# Substitutions in a minibinder against bacterial acylphosphatase

The target is a bacterial acylphosphatase, a small enzyme that hydrolyses acyl phosphates. The binder is a helical protein of 74 residues. All structures and binding changes described here are computational predictions, not experimental observations.

Target sequence: MRCFVAGKVQGVWYRASAKKEAVRLGISGWARNLKDGRVEIFACGDVDKLDLFYAWIKKGPHLARVQEHSREDLPWQDYQGFDSF

Starting binder sequence: SAKEELLAEVEEALEIIEKGEANLEEMFEKMMEKSKRYKALEKASPDDKIVKKILKLIDKIGDKWDELEDEANQ

Computed backbone of the complex, before any changes:
């Protein structure tokens, strides 16, 4: 799963919060800030857990204001841990 | 008051992170614990001078946090 979020999503602890939520759900992947102000999230895990993670992704942490979001399902990939870039 | 105490805490946090002395994991946990309070103040008193200053400083801390997180991951 690859996601993008836009709005007030940088400078609000989005990446750190995404890591915490991913660890809770048993999801691996990464999150990174894009130069255009978006956050890109890559996530690997069980389909039901990915659906739960995307529900969180659409909201973000309390300080975030997610105005736009998108999800693209990808072929299964093996990834270890959850990183921030 | 509670607003003035929160302002003082946020001012101290900004000073610490700008000096490069912040424990980033500890700061994250504290900010997330208090984030509901920050959002509640914004909703209840958006025009309050102290509340506006608190929120502006939080934005600065978040921007600095992102800079430091990017450096740590490179």
């Amino acid at each position: 799963m690859r996601c993008f979020v836009a709005g007030k999503v940088q400078g609000v602890w989005y990446r750190a919060s995404a890591k915490k939520e991913a660890v809770r759900l048993g999801i691996s992947g990464w999150a990174r800030n894009l130069k255009d102000g978006r956050v890109e999230i890559f996530a690997c895990g069980d389909v039901d857990k990915l659906d739960l993670f995307y529900a969180w992704i659409k909201k973000g942490p309390h300080l975030a204001r997610v105005q736009e979001h998108s999800r693209e399902d990808l072929p299964w990939q093996d990834y270890q841990g959850f990183d921030s870039f | 008051s509670a607003k003035e105490e929160l302002l003082a805490e946020v001012e101290e946090a900004l000073e610490i992170i700008e000096k490069g002395e912040a424990n980033l994991e500890e700061m994250f946990e504290k900010m997330m614990e208090k984030s509901k309070r920050y959002k509640a103040l914004e909703k209840a008193s958006p025009d309050d001078k102290i509340v506006k200053k608190i929120l502006k400083l939080i934005d600065k801390i978040g921007d600095k946090w992102d800079e430091l997180e990017d450096e740590a991951n490179q």

The site on the target comprises a loop bearing Gly11 and Trp13, a helix presenting Arg15, Ala16, Ser17 and Lys20, and a loop formed by Pro61, His62 and Leu63. Lys8 and the strand residues Asn33, Ser84 and Phe85 also take part. The binder meets this surface with its second and third helices. Each variant is made from the incumbent, the best design so far, and compared with it.

## Around target Trp13 and His62

The first variant has leucine in place of Met32 and glutamate in place of Trp65, two binder residues that rest against target Trp13. Predicted recognition of the target is poorer than in the starting design, which remains the incumbent. Leu32 only grazes target Ser17 and Lys20, while Glu65 and binder Met27 lie against Trp13. A carboxylate may be a poor partner for that ring, but the two substitutions are not separated.

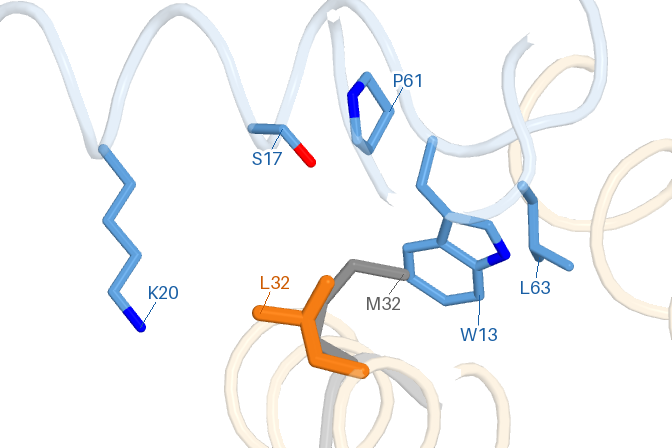
Leucine (orange) in place of Met32 (gray), with target residues including Trp13, Ser17 and Lys20 in blue. These views use one predicted model apiece and draw its polar contacts as dashes; the text goes by what most predictions agree on, which may be fewer bonds.

The next variant puts glycine in place of Lys36, a second-helix residue that leans on target His62. The modelled target is engaged about as well as by the incumbent, and the substitution is not kept. Gly36 hydrogen-bonds to His62 through its backbone, suggesting that the lysine side chain is dispensable here.

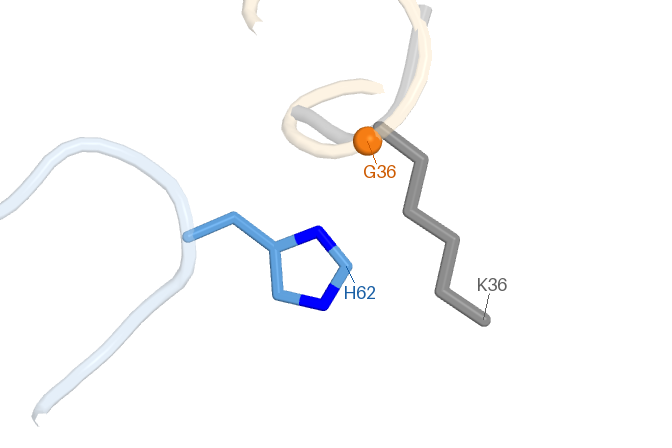
Glycine in place of Lys36, beside target His62.

Glutamate in place of Met32 is paired with phenylalanine in place of Trp65, again replacing two neighbours of target Trp13. The binder is expected to bind more tightly, and this variant becomes the incumbent. Glu32 forms a salt bridge with target Lys20, Phe65 touches target Trp13 and Ala16, and binder Ile58 now reaches Trp13. The smaller aromatic ring may fit this surface better, although this variant alone cannot apportion the gain.

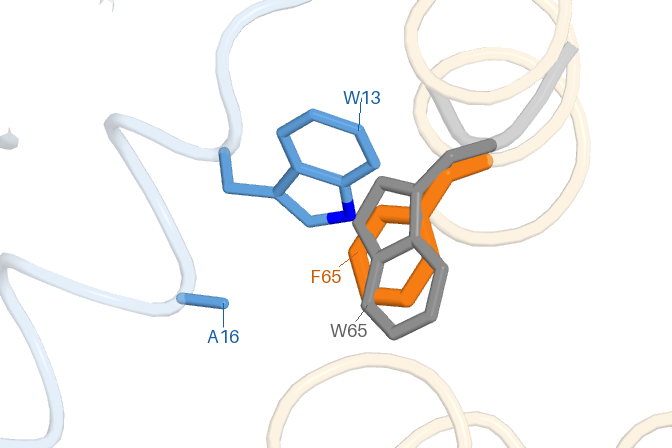
Phenylalanine in place of Trp65, with target Trp13 and Ala16.

Methionine in place of Glu32, the partner of target Lys20, comes with aspartate in place of Glu42, which has no lasting target contact. The prediction is essentially no change in binding, so the incumbent stands. Met32 returns to target Trp13, binder Glu29 takes over the bridge to Lys20, and binder Lys39 leaves target Leu63. Unless Asp42 masks a loss, this points to Phe65 as the main source of the preceding gain.

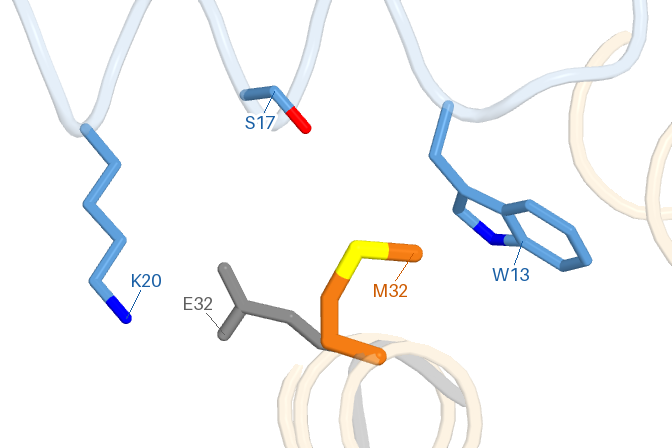
Methionine in place of Glu32, with target Trp13, Ser17 and Lys20.

## The target helix and the loop before it

One variant combines asparagine in place of Glu32, glycine in place of Asp63 and aspartate in place of Glu69. In the incumbent, Glu32 pairs with target Lys20, Asp63 brushes target Gly11, and Glu69 makes a salt bridge to target Arg15 and a hydrogen bond to target Ser84. Against the incumbent, computed binding is far worse, and the variant is dropped. It has no reliable placement on the target, so contacts cannot explain the loss. A shorter reach at position 69 and a helix loosened by glycine are both plausible causes.

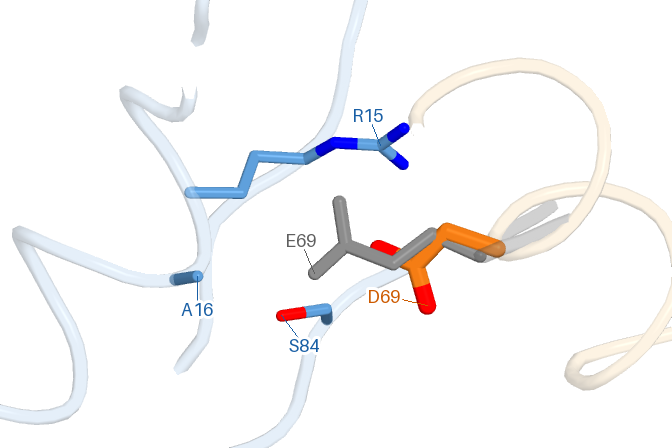
Aspartate in place of Glu69, overlaid on the earlier design's pose, with target Arg15, Ala16 and Ser84.

Leucine in place of Met31 alters a second-helix contact with target Trp13. If it is applied, binding is predicted to stay about flat, so Met31 is retained. Leu31 still lies against the ring, which suggests that either hydrophobic side chain serves. Binder Glu32 shifts from target Lys20 to Trp13 and Pro61, while binder Lys39 and Ile58 lose touch with target Leu63 and Trp13, respectively.

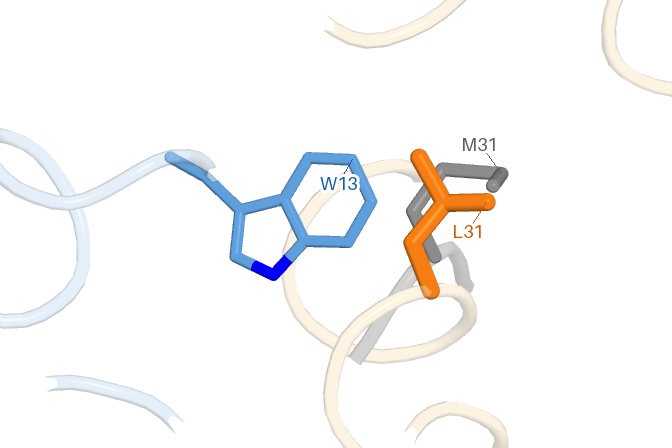
Leucine in place of Met31, beside target Trp13.

Tryptophan goes in place of both Glu69 and Asp70, third-helix residues that form salt bridges with target Arg15. In this variant, predicted recognition is far poorer than in the incumbent, which is kept. No dependable complex emerges. Two bulky neutral rings probably cannot stand in for the carboxylates around a positively charged arginine.

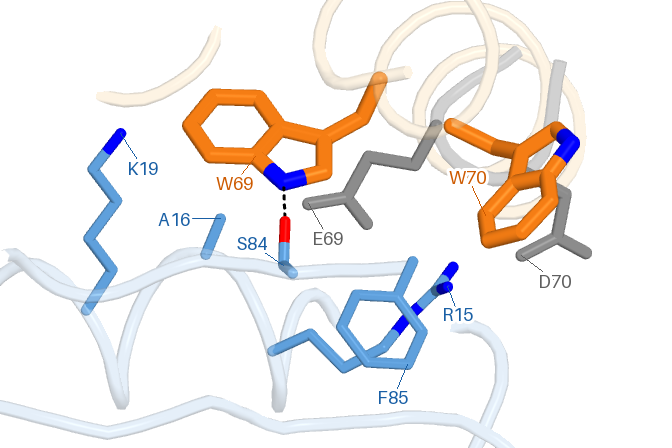
Tryptophans in place of Glu69 and Asp70, with target Arg15, Ser84 and Phe85 among the residues drawn.

Arginine in place of Phe28 changes a second-helix residue that lies across target Trp13, Ala16, Ser17 and Lys20. With it, the target is predicted to be engaged far better, and the variant becomes the incumbent. Arg28 keeps the same neighbours, despite bringing its positive charge close to that of Lys20. Binder Glu25 now pairs with Lys20, and binder Glu32 leaves that lysine to touch and hydrogen-bond to Trp13. Binder Lys39 and Ile58 lose their contacts with target Leu63 and Trp13. Arginine's long side chain may preserve the packing while favouring this arrangement of glutamates, though the contacts do not fully explain so large a gain.

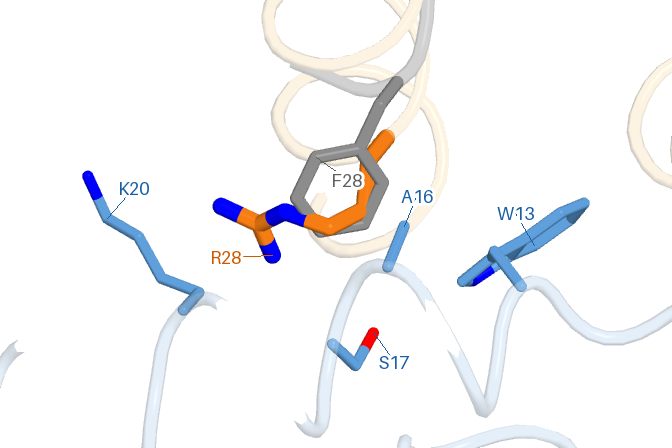
Arginine in place of Phe28, with target Trp13, Ala16, Ser17 and Lys20.

## The target's Trp13 and His62 loops

The next variant has glycine in place of Lys39, threonine in place of Ile61 and alanine in place of Gly62. Lys39 touches target His62 and hydrogen-bonds to its backbone. Binder Ile61 and Gly62 both skim target Trp13, and Gly62 also skims target Gly11. The binder is expected to bind far less tightly, and none of these substitutions is kept. Its position on the target is uncertain. Loss of the lysine's hydrogen bond could contribute, as could crowding where the binder's glycine leaves room for the target loop.

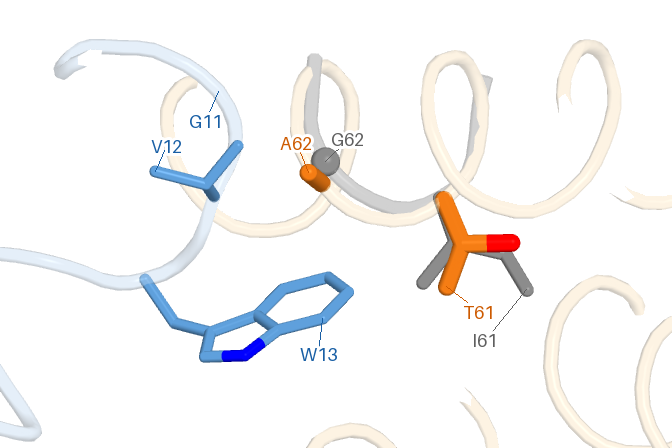
Alanine in place of Gly62 and threonine in place of Ile61, overlaid on the earlier design's pose, with target Gly11, Val12 and Trp13.

Serine in place of Glu32 is tested alone. In this incumbent, the glutamate hydrogen-bonds to target Trp13 and His62 and lies against Trp13 and Pro61. The predicted result is a far worse binder, so Glu32 stays. The variant has no trustworthy docked structure. Serine is probably too short to span the two target loops, and a need for length would also fit the earlier tolerance of methionine.

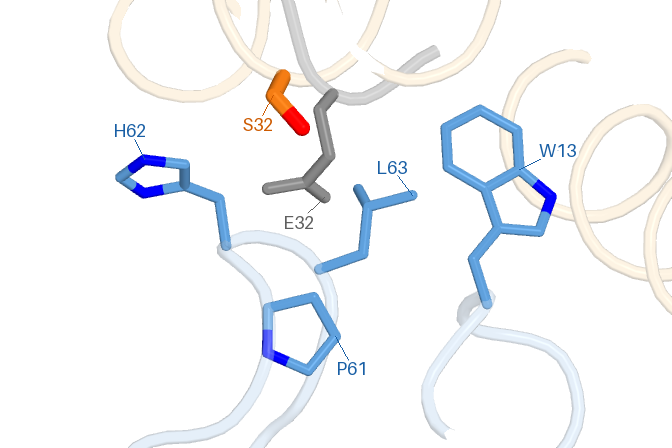
Serine in place of Glu32, with target Trp13, Pro61, His62 and Leu63.

Three adjacent second-helix positions change together, with leucine in place of Lys34, alanine in place of Ser35 and glycine in place of Lys36. Lys34 has no persistent target contact, Ser35 meets target Leu63, and Lys36 meets target His62. Relative to the incumbent, computed binding is better, and all three substitutions are carried forward. Leu34 stays clear of the target, Ala35 rests on Leu63, and Gly36 scarcely reaches His62. Binder Glu32, Lys39 and Ile58 gain packing against target His62, Leu63 and Trp13, respectively, while binder Asn73 leaves target Phe85. Alanine may suit the nonpolar Leu63 better than serine does, but its effect is not isolated.

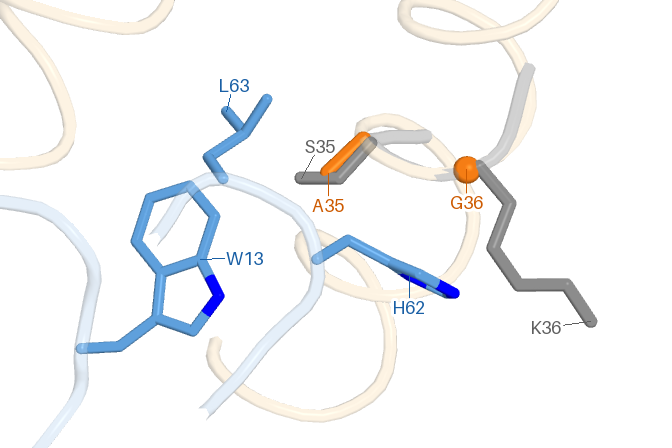
Alanine in place of Ser35 and glycine in place of Lys36, with target Trp13, His62 and Leu63.

Aspartate in place of Asn23 is combined with alanine in place of both Arg28 and Gly36. Asn23 sits in a binder loop without a regular target partner, Arg28 spans target Trp13, Ala16, Ser17 and Lys20, and Gly36 grazes target His62. If these substitutions are applied, predicted binding goes down, and the incumbent holds. Asp23 remains off the target, Ala36 meets His62, and Ala28 reaches only Trp13. Binder Glu29 replaces Glu25 at Lys20, binder Asn73 regains target Phe85, and binder Asp59 loses its salt bridge to target Lys8. Reduced coverage of the target helix by position 28 is a likely contributor.

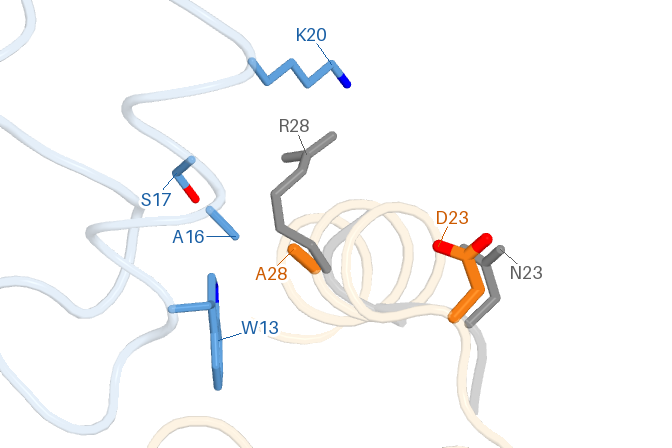
Alanine in place of Arg28 and aspartate in place of Asn23, with target Trp13, Ala16, Ser17 and Lys20.

Another variant carries glutamine in place of Met31, lysine in place of Gly36 and phenylalanine in place of Tyr38. Met31 contacts target Trp13, Gly36 lightly touches target His62, and Tyr38 contacts target Leu63. Modelled recognition is far poorer than in the incumbent, and the variant is discarded. Its bound arrangement is unresolved. Because earlier incumbents tolerate Lys36, suspicion falls more on the polar glutamine beside Trp13 or the missing tyrosine hydroxyl.

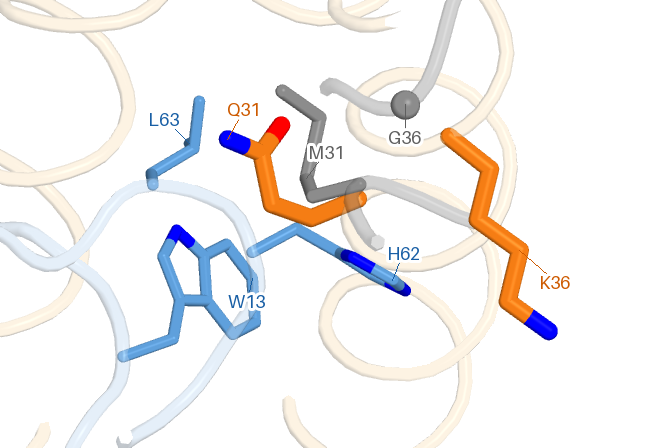
Glutamine in place of Met31 and lysine in place of Gly36, with target Trp13, His62 and Leu63.

## Target Arg15 and the periphery of the interface

Aspartate in place of Phe65 accompanies arginine in place of Asp66. Phe65 sits against target Trp13 and Ala16, while Asp66 forms a salt bridge with target Arg15 and hydrogen bonds with target Gly11, Arg15 and Asn33. With this pair, the target is predicted to be engaged far worse, and the incumbent is unchanged. No credible binding mode is found. The likely costs are a charge against a nonpolar patch and repulsion between the new arginine and Arg15.

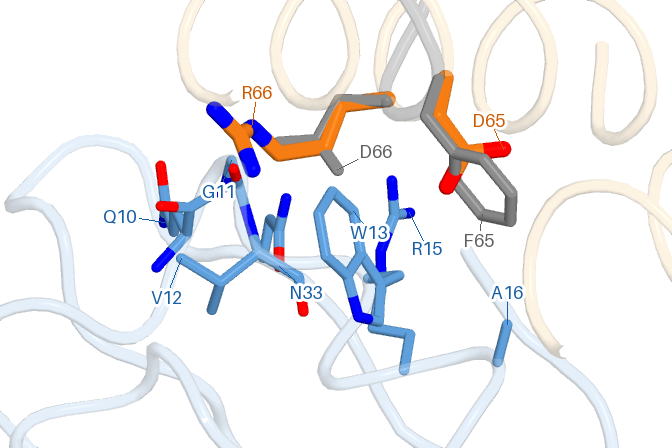
Arginine in place of Asp66 and aspartate in place of Phe65, overlaid on the earlier design's pose, with target residues including Gly11, Trp13, Arg15 and Asn33.

Tryptophan in place of Met31 comes with tyrosine in place of both Lys39 and Glu69. Met31 touches target Trp13, Lys39 engages target His62 and Leu63, and Glu69 bonds to target Arg15, Ser84 and the backbone of Ala16. The binder is expected to bind far less tightly, and the variant is set aside. It cannot be placed with confidence. Three large rings may crowd the interface, and Tyr69 cannot supply the negative charge that pairs with Arg15.

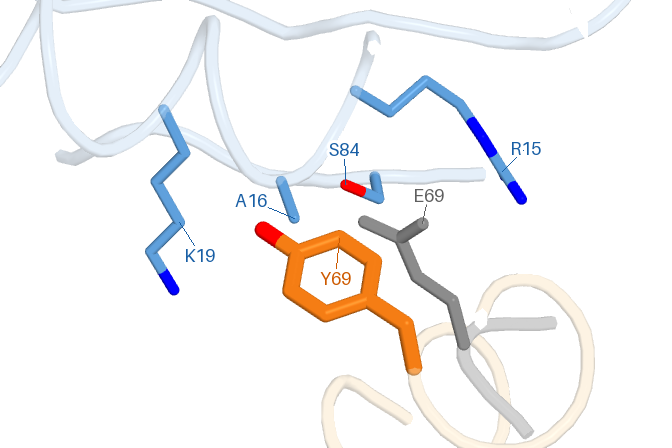
Tyrosine in place of Glu69, with target Arg15, Ala16, Lys19 and Ser84.

Glutamine in place of Glu18, on the binder's first helix, is paired with arginine in place of Lys60, on its third. Neither original residue is in sustained contact with the target. The prediction is no appreciable change in binding, and the incumbent remains. The new residues also stay off the target, which probably explains the result, although binder Ala35 gains a contact with target His62.

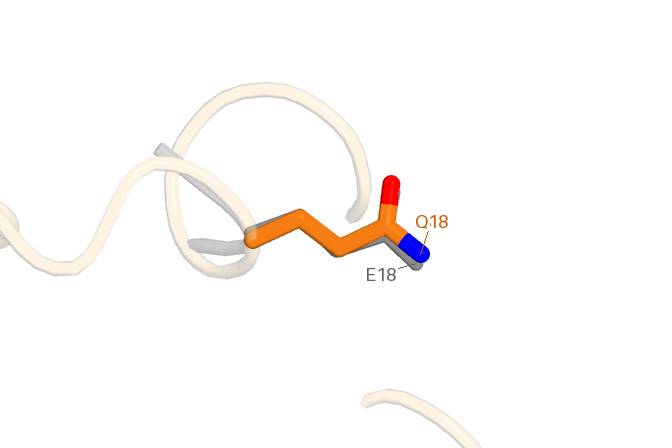
Glutamine in place of Glu18, with no target residue near enough to be drawn.

## The interface as a whole

The best design has arginine in place of Phe28, glutamate in place of Met32, leucine in place of Lys34, alanine in place of Ser35, glycine in place of Lys36 and phenylalanine in place of Trp65. It is predicted to bind far better than the starting design, and its interface is modelled with confidence.

Final binder sequence: SAKEELLAEVEEALEIIEKGEANLEEMREKMEELAGRYKALEKASPDDKIVKKILKLIDKIGDKFDELEDEANQ

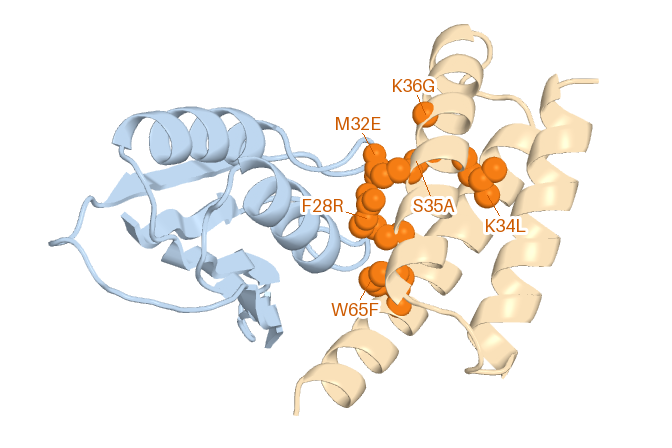
The whole final complex, with the target in pale blue, the binder in pale orange and the side chains that differ from the start as orange spheres.

The predictions favour a binder that surrounds target Trp13 with hydrophobic side chains, here methionine or leucine at binder position 31, isoleucine at 58 and phenylalanine at 65. Arginine at 28, the only substitution to give a gain by itself, covers Trp13 and the target helix, while binder Glu25 pairs with target Lys20. Position 32 appears to need a long side chain, with glutamate linking target Trp13 and His62. Binder Ala35, Tyr38 and Lys39 meet target Leu63, and the acidic binder residues Asp66, Glu69 and Asp70 gather around target Arg15.

The predictions argue most directly against shortening binder Glu32 to serine. They also disfavour an acid at 65, alanine at 28, glutamine or tryptophan at 31, removal of Lys39, and shortening, neutralising or reversing the acids that face target Arg15. These latter cautions are less certain, because each comes from variants with more than one substitution.